# Mutational analysis of a minibinder against a Streptomyces carrier domain-containing protein

A valine on the face of a helix marked the site studied here, offering a small hydrophobic surface to the aromatic side chains of a 63-residue minibinder. The target was a carrier domain-containing protein from Streptomyces, possibly represented by a single domain.

Target sequence: MTDRAETATVTAEGAADGTAPGPDPVEEAARAWWIRVASPDGAPPAPDADFFAVGCTSLQAVMVTGGISEDLDEEVPVRLLLQNSRYGAFVTALRAFLATPDDEATDPGRPAW

Starting binder: GVSIEEVFEMIVKVAKENDDEEEIIEKVKEIIKKYGYDEDKDELIKFAKEAIEYYKLRRKAAA

The predicted pose of the binder on its target:
């Protein structure tokens, strides 16, 4: 039962028709930092792998989003990982967030971006 | 209302924007009171201290 989250989707790079023309730098950064923080054996995350189910803490979520933020030179709020703790959901939320310009998201009178 | 995840994010932002631990902790306590998370105070203060240490290390590594 537990192996479906760790192995079933590791091969979902779309080697056939879904092969992307080049690497997705957003997902590459997310995968690298997720593995570095949450995967002590280096196994790549399945899309339904839950960051907190593997034993990670909220500080480790800060490490992941902080590292992605540095790699992409974008501010990545830890809320994205906390609210979307499954890997695939997190990458989707991250892509959606990064599609929004920083200046539009930074109204000083609003706490939420 | 404001969710606990949003409170974690506010704490991270405070810890990133400030380098004075005492100031950060005071701001975090204000956030906890403002949004009614006093039942989670111990956890949120622990997280804030961990975030402070994390960003302190990142600033040292960048120097």
């Amino acid at each position: 039962m537990t192996d479906r989250a760790e192995t079933a989707t590791v091969t979902a790079e779309g080697a056939a028709d879904g092969t992307a023309p080049g690497p997705d730098p957003v997902e590459e950064a997310a995968r690298a930092w997720w593995i570095r923080v949450a995967s002590p054996d280096g196994a790549p995350p399945a899309p339904d792998a839950d960051f907190f189910a593997v034993g990670c803490t909220s500080l480790q979520a800060v490490m992941v989003t902080g590292g992605i933020s540095e790699d992409l030179d974008e501010e990545v709020p830890v809320r994205l990982l906390l609210q979307n703790s499954r890997y695939g959901a997190f990458v989707t939320a991250l892509r959606a967030f990064l599609a929004t310009p920083d200046d539009e998201a930074t109204d000083p009178g609003r706490p939420a971006w | 209302g404001v969710s606990i995840e949003e409170v974690f994010e506010m704490i991270v932002k405070v810890a990133k924007e400030n380098d004075d631990e005492e100031e950060i902790i005071e701001k975090v306590k204000e956030i906890i009171k403002k949004y009614g998370y006093d039942e989670d105070k111990d956890e949120l203060i622990k997280f804030a201290k961990e975030a402070i240490e994390y960003y302190k290390l990142r600033r040292k590594a960048a120097a």

All structures and outcomes reported here were computed, and none was measured.

In the starting model, binder helix 3 lay against target Ser58, Leu59, Val62 (the valine above), Met63 and Glu70. Binder helix 1 met target Ser58 and a stretch from Glu75 to Gln83. Each variant was made from the best design so far, called the template, and compared with it.

## 1. E5D/F47L

The E5D/F47L variant underperformed in silico. In the template, binder Glu5 rested against target Leu82 and Gln83, while binder Phe47 covered target Ser58, Leu59 and Val62. The variant could not be placed reliably. Both smaller side chains may have lost reach, but their effects were not separable.

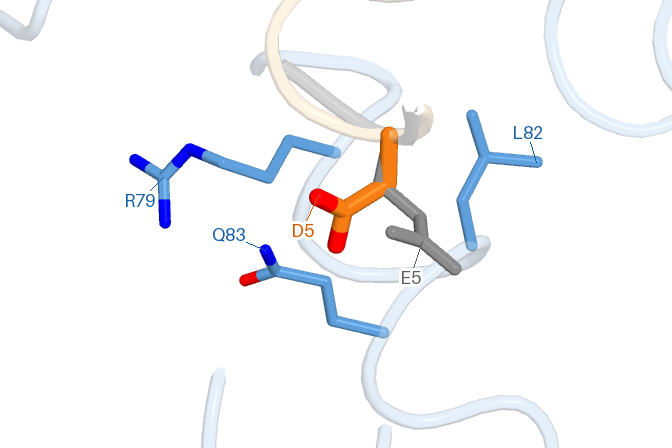
E5D overlaid on the template's pose, with the old side chain in gray, the new one in orange, and target Arg79, Leu82 and Gln83 in blue. Dashes in these pictures mark polar contacts in a single prediction; the text goes by what most predictions agree on, which may be fewer bonds.

## 2. F8Q

F8Q was predicted to bind more weakly. Phe8, on binder helix 1, had spanned target Ser58 and Leu82, and no dependable arrangement emerged without it. A flexible, polar amide was probably a poor substitute for the ring's broad nonpolar face.

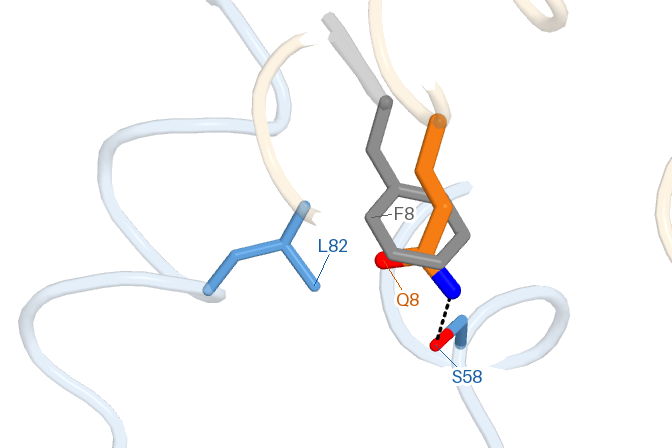
F8Q beside target Ser58 and Leu82.

## 3. E5W

E5W produced a large predicted loss. Binder Glu5 had contacted target Leu82 and Gln83, whereas the tryptophan variant had no trustworthy position on the target. The rigid indole may have been too bulky for a place occupied by a slender, charged chain.

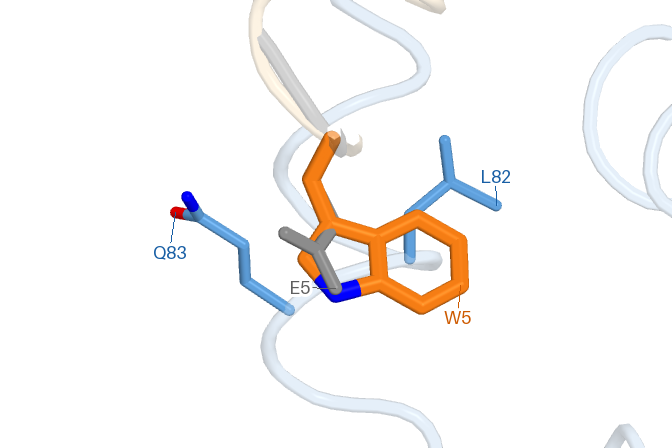
E5W superimposed on the template's pose, near target Leu82 and Gln83.

## 4. E50M

The predicted effect of E50M was strongly negative. Glu50, on binder helix 3, had leaned on target Leu59, which would seem a suitable partner for methionine. The variant's placement was uncertain, however, and the old contact did not explain the loss.

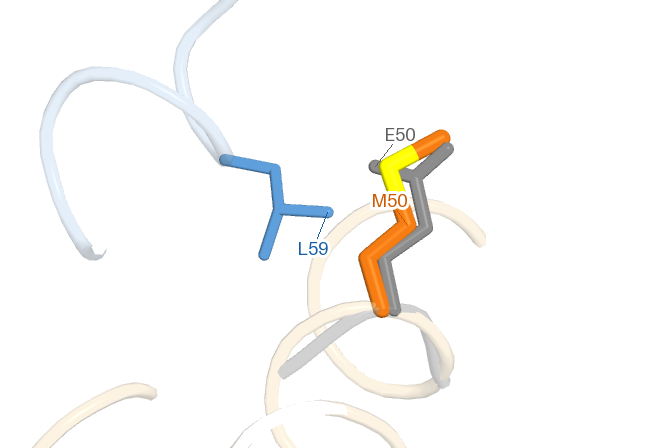
E50M in the template's pose, with target Leu59.

## 5. K16R/Y54L

K16R/Y54L was far inferior by the score. Binder Lys16 had formed a salt bridge with target Glu75, and binder Tyr54 had lain over target Val62 and Met63. No reliable complex was obtained. Since arginine preserves the positive charge, losing the aromatic ring seemed the likelier cause, although neither mutation was tested alone.

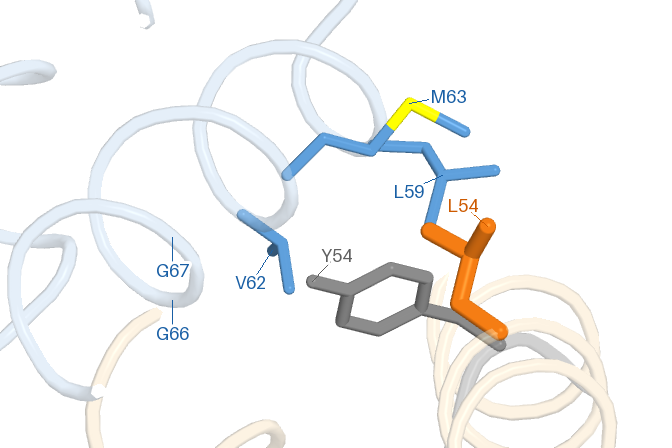
Y54L overlaid on the template's pose, with target Leu59, Val62, Met63, Gly66 and Gly67.

## 6. F47Y/Y55M

Combining F47Y and Y55M led to a large predicted loss. Both original rings on binder helix 3 had touched target Val62, and the variant's contacts could not be assigned. A new hydroxyl near a hydrophobic patch, the loss of the ring at binder position 55, or both could have been responsible.

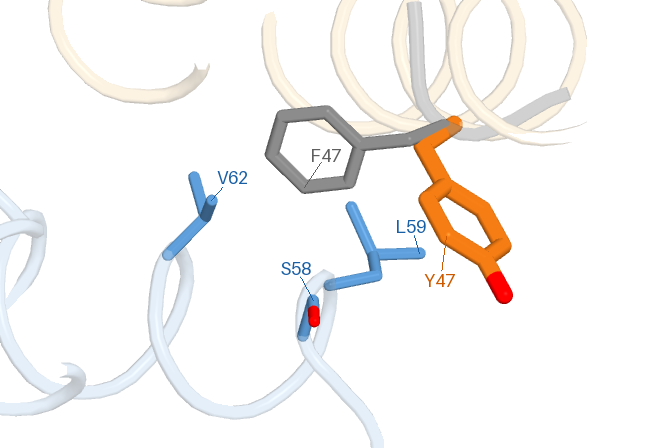
F47Y in the template's pose, facing target Ser58, Leu59 and Val62.

## 7. E6D/E50L

E6D/E50L was predicted to bind much more weakly. Binder Glu6 had only grazed target Arg79 and Gln83, while binder Glu50 had met target Leu59. The variant lacked a credible binding mode. Its resemblance to E50M suggested a cost for making position 50 hydrophobic, but the share of E6D was unknown.

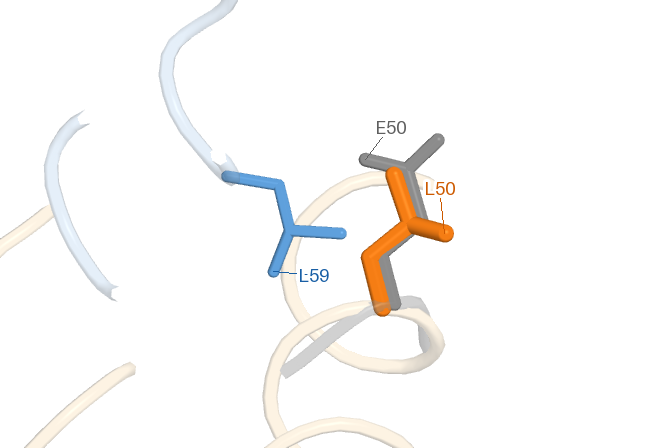
E50L superimposed on the template's pose, next to target Leu59.

## 8. E5H/R58G

The E5H/R58G variant underperformed severely in silico. Its placement was unresolved, but glycine could not retain the salt bridge from binder Arg58 to target Glu70, and it also tends to destabilize helices. Histidine at binder position 5 may additionally have disturbed packing against target Leu82 and Gln83. The starting design remained the template.

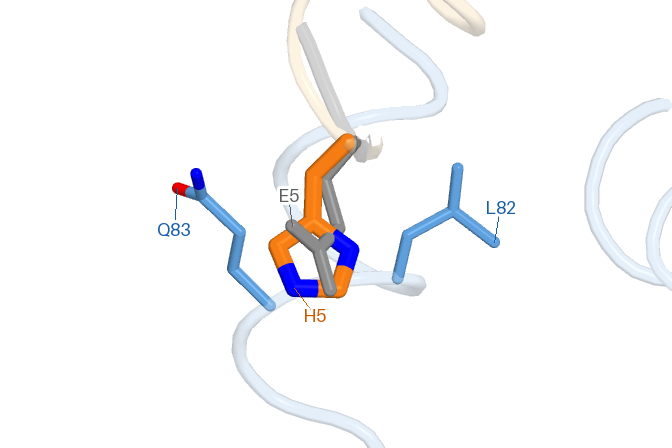
E5H overlaid on the template's pose, with target Leu82 and Gln83.

## 9. E6D/V12N

E6D/V12N outperformed the template in silico and replaced it. Binder Asp6 formed a salt bridge with target Arg79, which the longer glutamate had scarcely reached. Binder Asn12 kept the valine's contact with target Val78 and added target Val62. Nearby, binder Glu9 gave up its own salt bridge to Arg79 and gained a hydrogen bond to the Val78 backbone.

Helix 1 thus appeared to have redistributed its polar contacts, though this variant alone could not credit either mutation. The presence of E6D here also pointed to E50L as the likelier liability in variant 7.

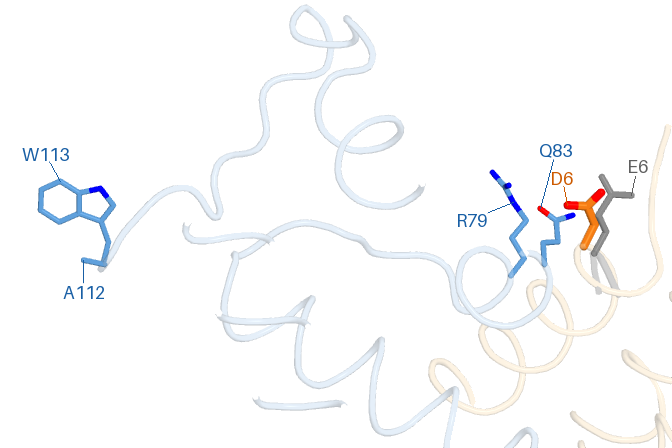
E6D with target Arg79, Gln83, Ala112 and Trp113.

## 10. A51L

A51L gave a predicted gain and was carried forward. Ala51, on binder helix 3, had made only marginal contact with target Leu59, whereas leucine settled against target Val62. The larger aliphatic side chain probably filled space that the methyl group had left open over this hydrophobic patch.

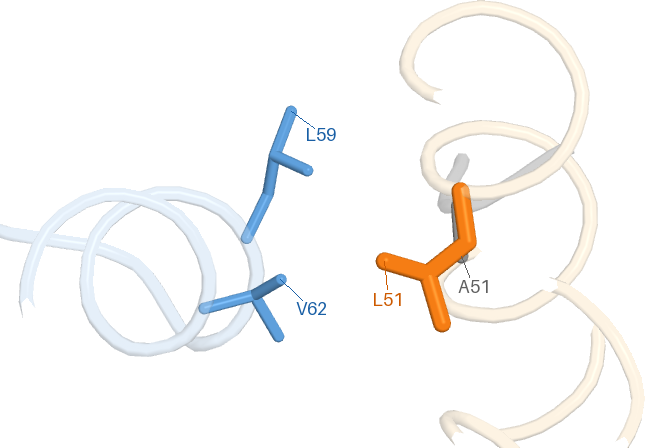
A51L beside target Leu59 and Val62.

## 11. F47Q/Y54M

For F47Q/Y54M, the predicted effect was strongly negative. In the template, binder Phe47 contacted target Ser58 and Val62, and binder Tyr54 covered target Leu59, Val62 and Met63. The variant could not be positioned with confidence. Removing both rings plausibly stripped away much of the nonpolar cover around Val62.

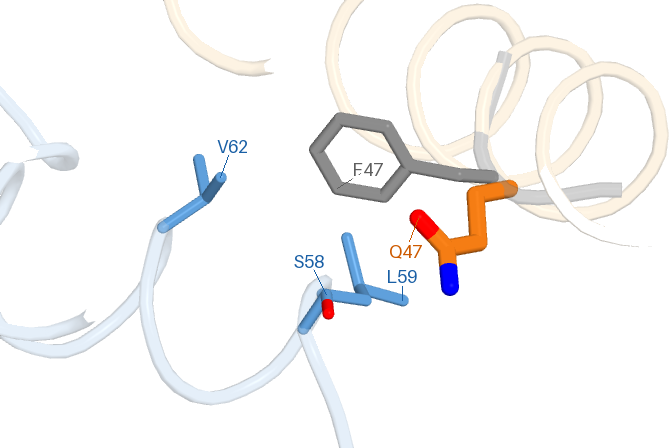
F47Q in the template's pose, with target Ser58, Leu59 and Val62.

## 12. F8Q/F47T

F8Q/F47T was far inferior by the score. The binder's Phe8 and Phe47 had converged on target Ser58 from different helices, also reaching target Leu82 and Val62, respectively. Their smaller, polar replacements yielded no convincing complex, consistent with the loss from F8Q alone and with a need for hydrophobic bulk here.

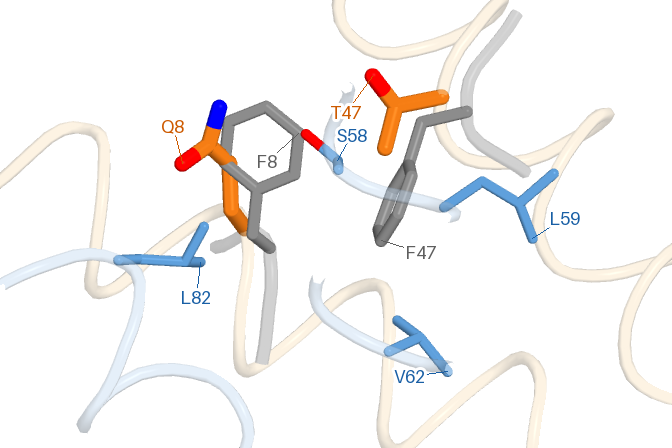
F8Q/F47T with target Ser58, Leu59, Val62 and Leu82.

## 13. E30N

E30N left predicted binding essentially unchanged and was not retained. Position 30 lay on binder helix 2, where neither glutamate nor asparagine made persistent contact with the target. That likely explained why removing the charge mattered so little.

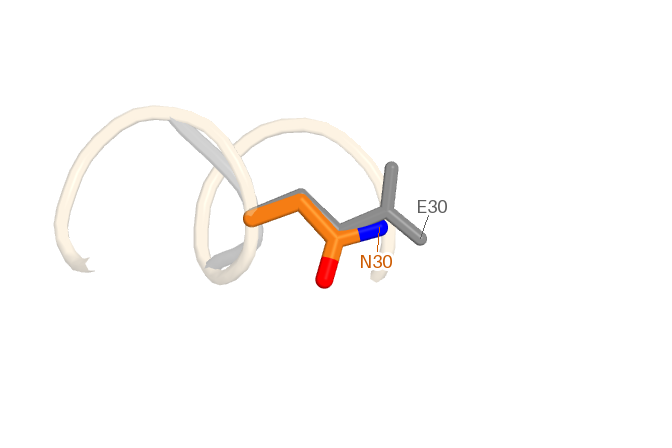
E30N with the old binder overlaid on the new pose and no target residue near enough to draw.

## 14. E9D/L51F

A large predicted loss followed E9D/L51F. Binder Glu9 had lain against target Pro77 and Arg79 and hydrogen-bonded to the backbone of target Val78 and Arg79, while binder Leu51 had met target Val62. The new contacts were indeterminate. Aspartate may have been too short for those hydrogen bonds, or phenylalanine too large for the leucine's space.

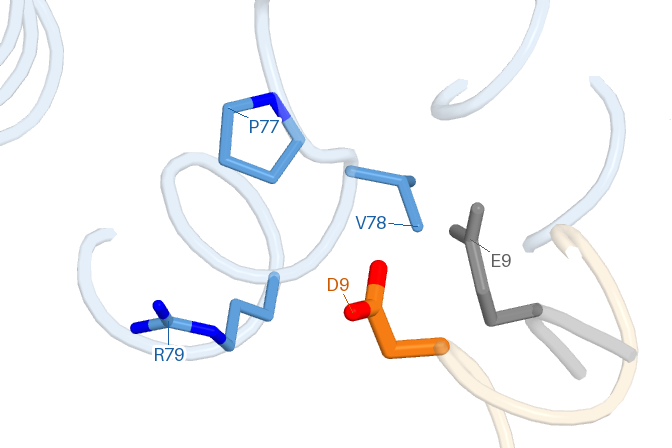
E9D beside target Pro77, Val78 and Arg79.

## 15. E50F

E50F was predicted to bind far more weakly. Binder Glu50 only brushed target Leu59 in this template, yet replacing it left no reliable binding mode. Methionine, leucine and phenylalanine had now all accompanied large losses, which direct contacts did not explain. One possibility was that a charged residue at the edge of the hydrophobic face helped define the binder's orientation.

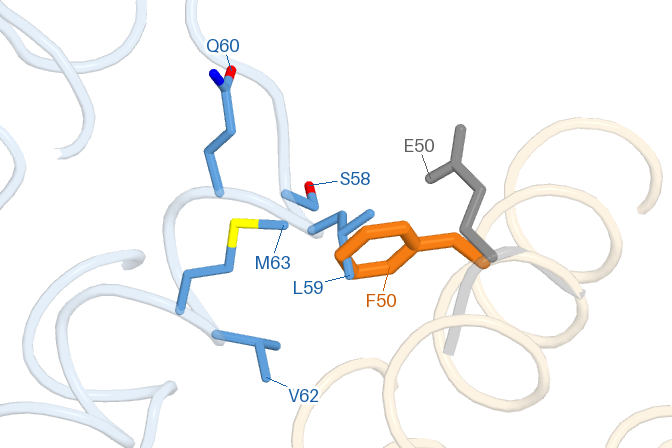
E50F overlaid on the template's pose, with target Ser58, Leu59, Gln60, Val62 and Met63.

## 16. K13R

K13R was predicted to bind more tightly and became the template. Lys13, on binder helix 1, had no lasting target contact, but arginine formed a salt bridge with target Glu75 and lay against the target's terminal Trp113. Its longer reach and flat guanidinium group probably suited a place offering both a carboxylate and an aromatic ring.

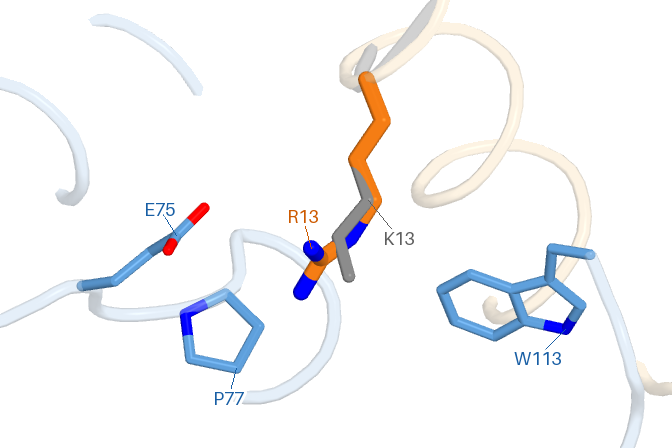
K13R with the old binder overlaid on the new pose, near target Glu75, Pro77 and Trp113.

## 17. N12V

The reversion N12V underperformed in silico, so asparagine was kept. Binder Asn12 had fitted against target Val62 and Val78, whereas valine only skimmed them. This isolated a contribution from Asn12 in the current template and suggested that reach and shape mattered more than hydrophobicity, even between two valines.

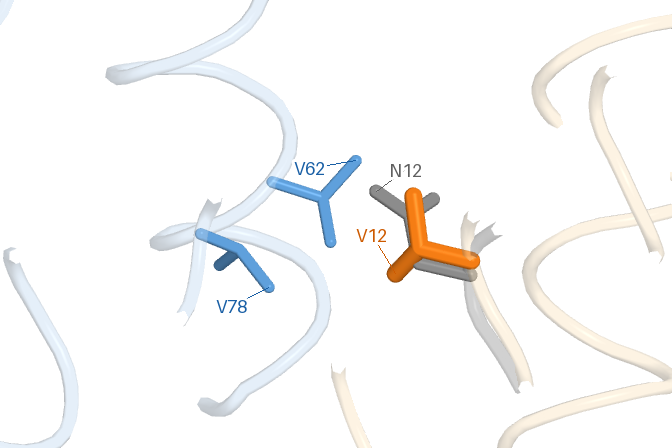
N12V with target Val62 and Val78.

## The final design and the target's preferences

The best design carried E6D/V12N/K13R/A51L. It far outperformed the starting binder in silico, and its interface was predicted with moderate confidence.

Final binder: GVSIEDVFEMINRVAKENDDEEEIIEKVKEIIKKYGYDEDKDELIKFAKELIEYYKLRRKAAA

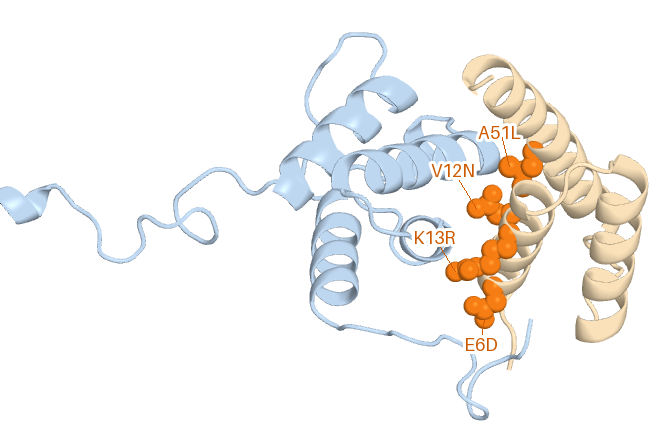
The final complex, with the target in pale blue, the binder in pale orange, and side chains that differ from the start as orange spheres.

The predictions favored a binder that surrounded target Val62 with nonpolar side chains from helix 3: aromatic rings at positions 47 and 54 and a leucine at 51. Binder Phe8 extended this surface to target Ser58 and Leu82, and binder Asn12 linked target Val62 and Val78. Single mutations supported the choices at 8, 12 and 51, while the case for the rings at 47 and 54 rested on paired mutations.

Around this patch, the models favored complementary charges, pairing binder Asp6 with target Arg79, binder Arg13 with target Glu75, and binder Arg58 with target Glu70. Of these, only Arg13 was tested alone, and it also joined binder Met10 against target Trp113. Binder Glu9 supplied hydrogen bonds to the target backbone at Val78 and Arg79, and binder Glu5 rested on target Leu82 and Gln83.

The predictions argued against hydrophobic residues at binder position 50, tryptophan at 5 and glutamine at 8. Less directly, they disfavored shortening Glu9, replacing the interface rings, enlarging Leu51 to phenylalanine or removing Arg58. Added hydrophobic bulk was favored only where a moderately sized side chain could reach target Val62.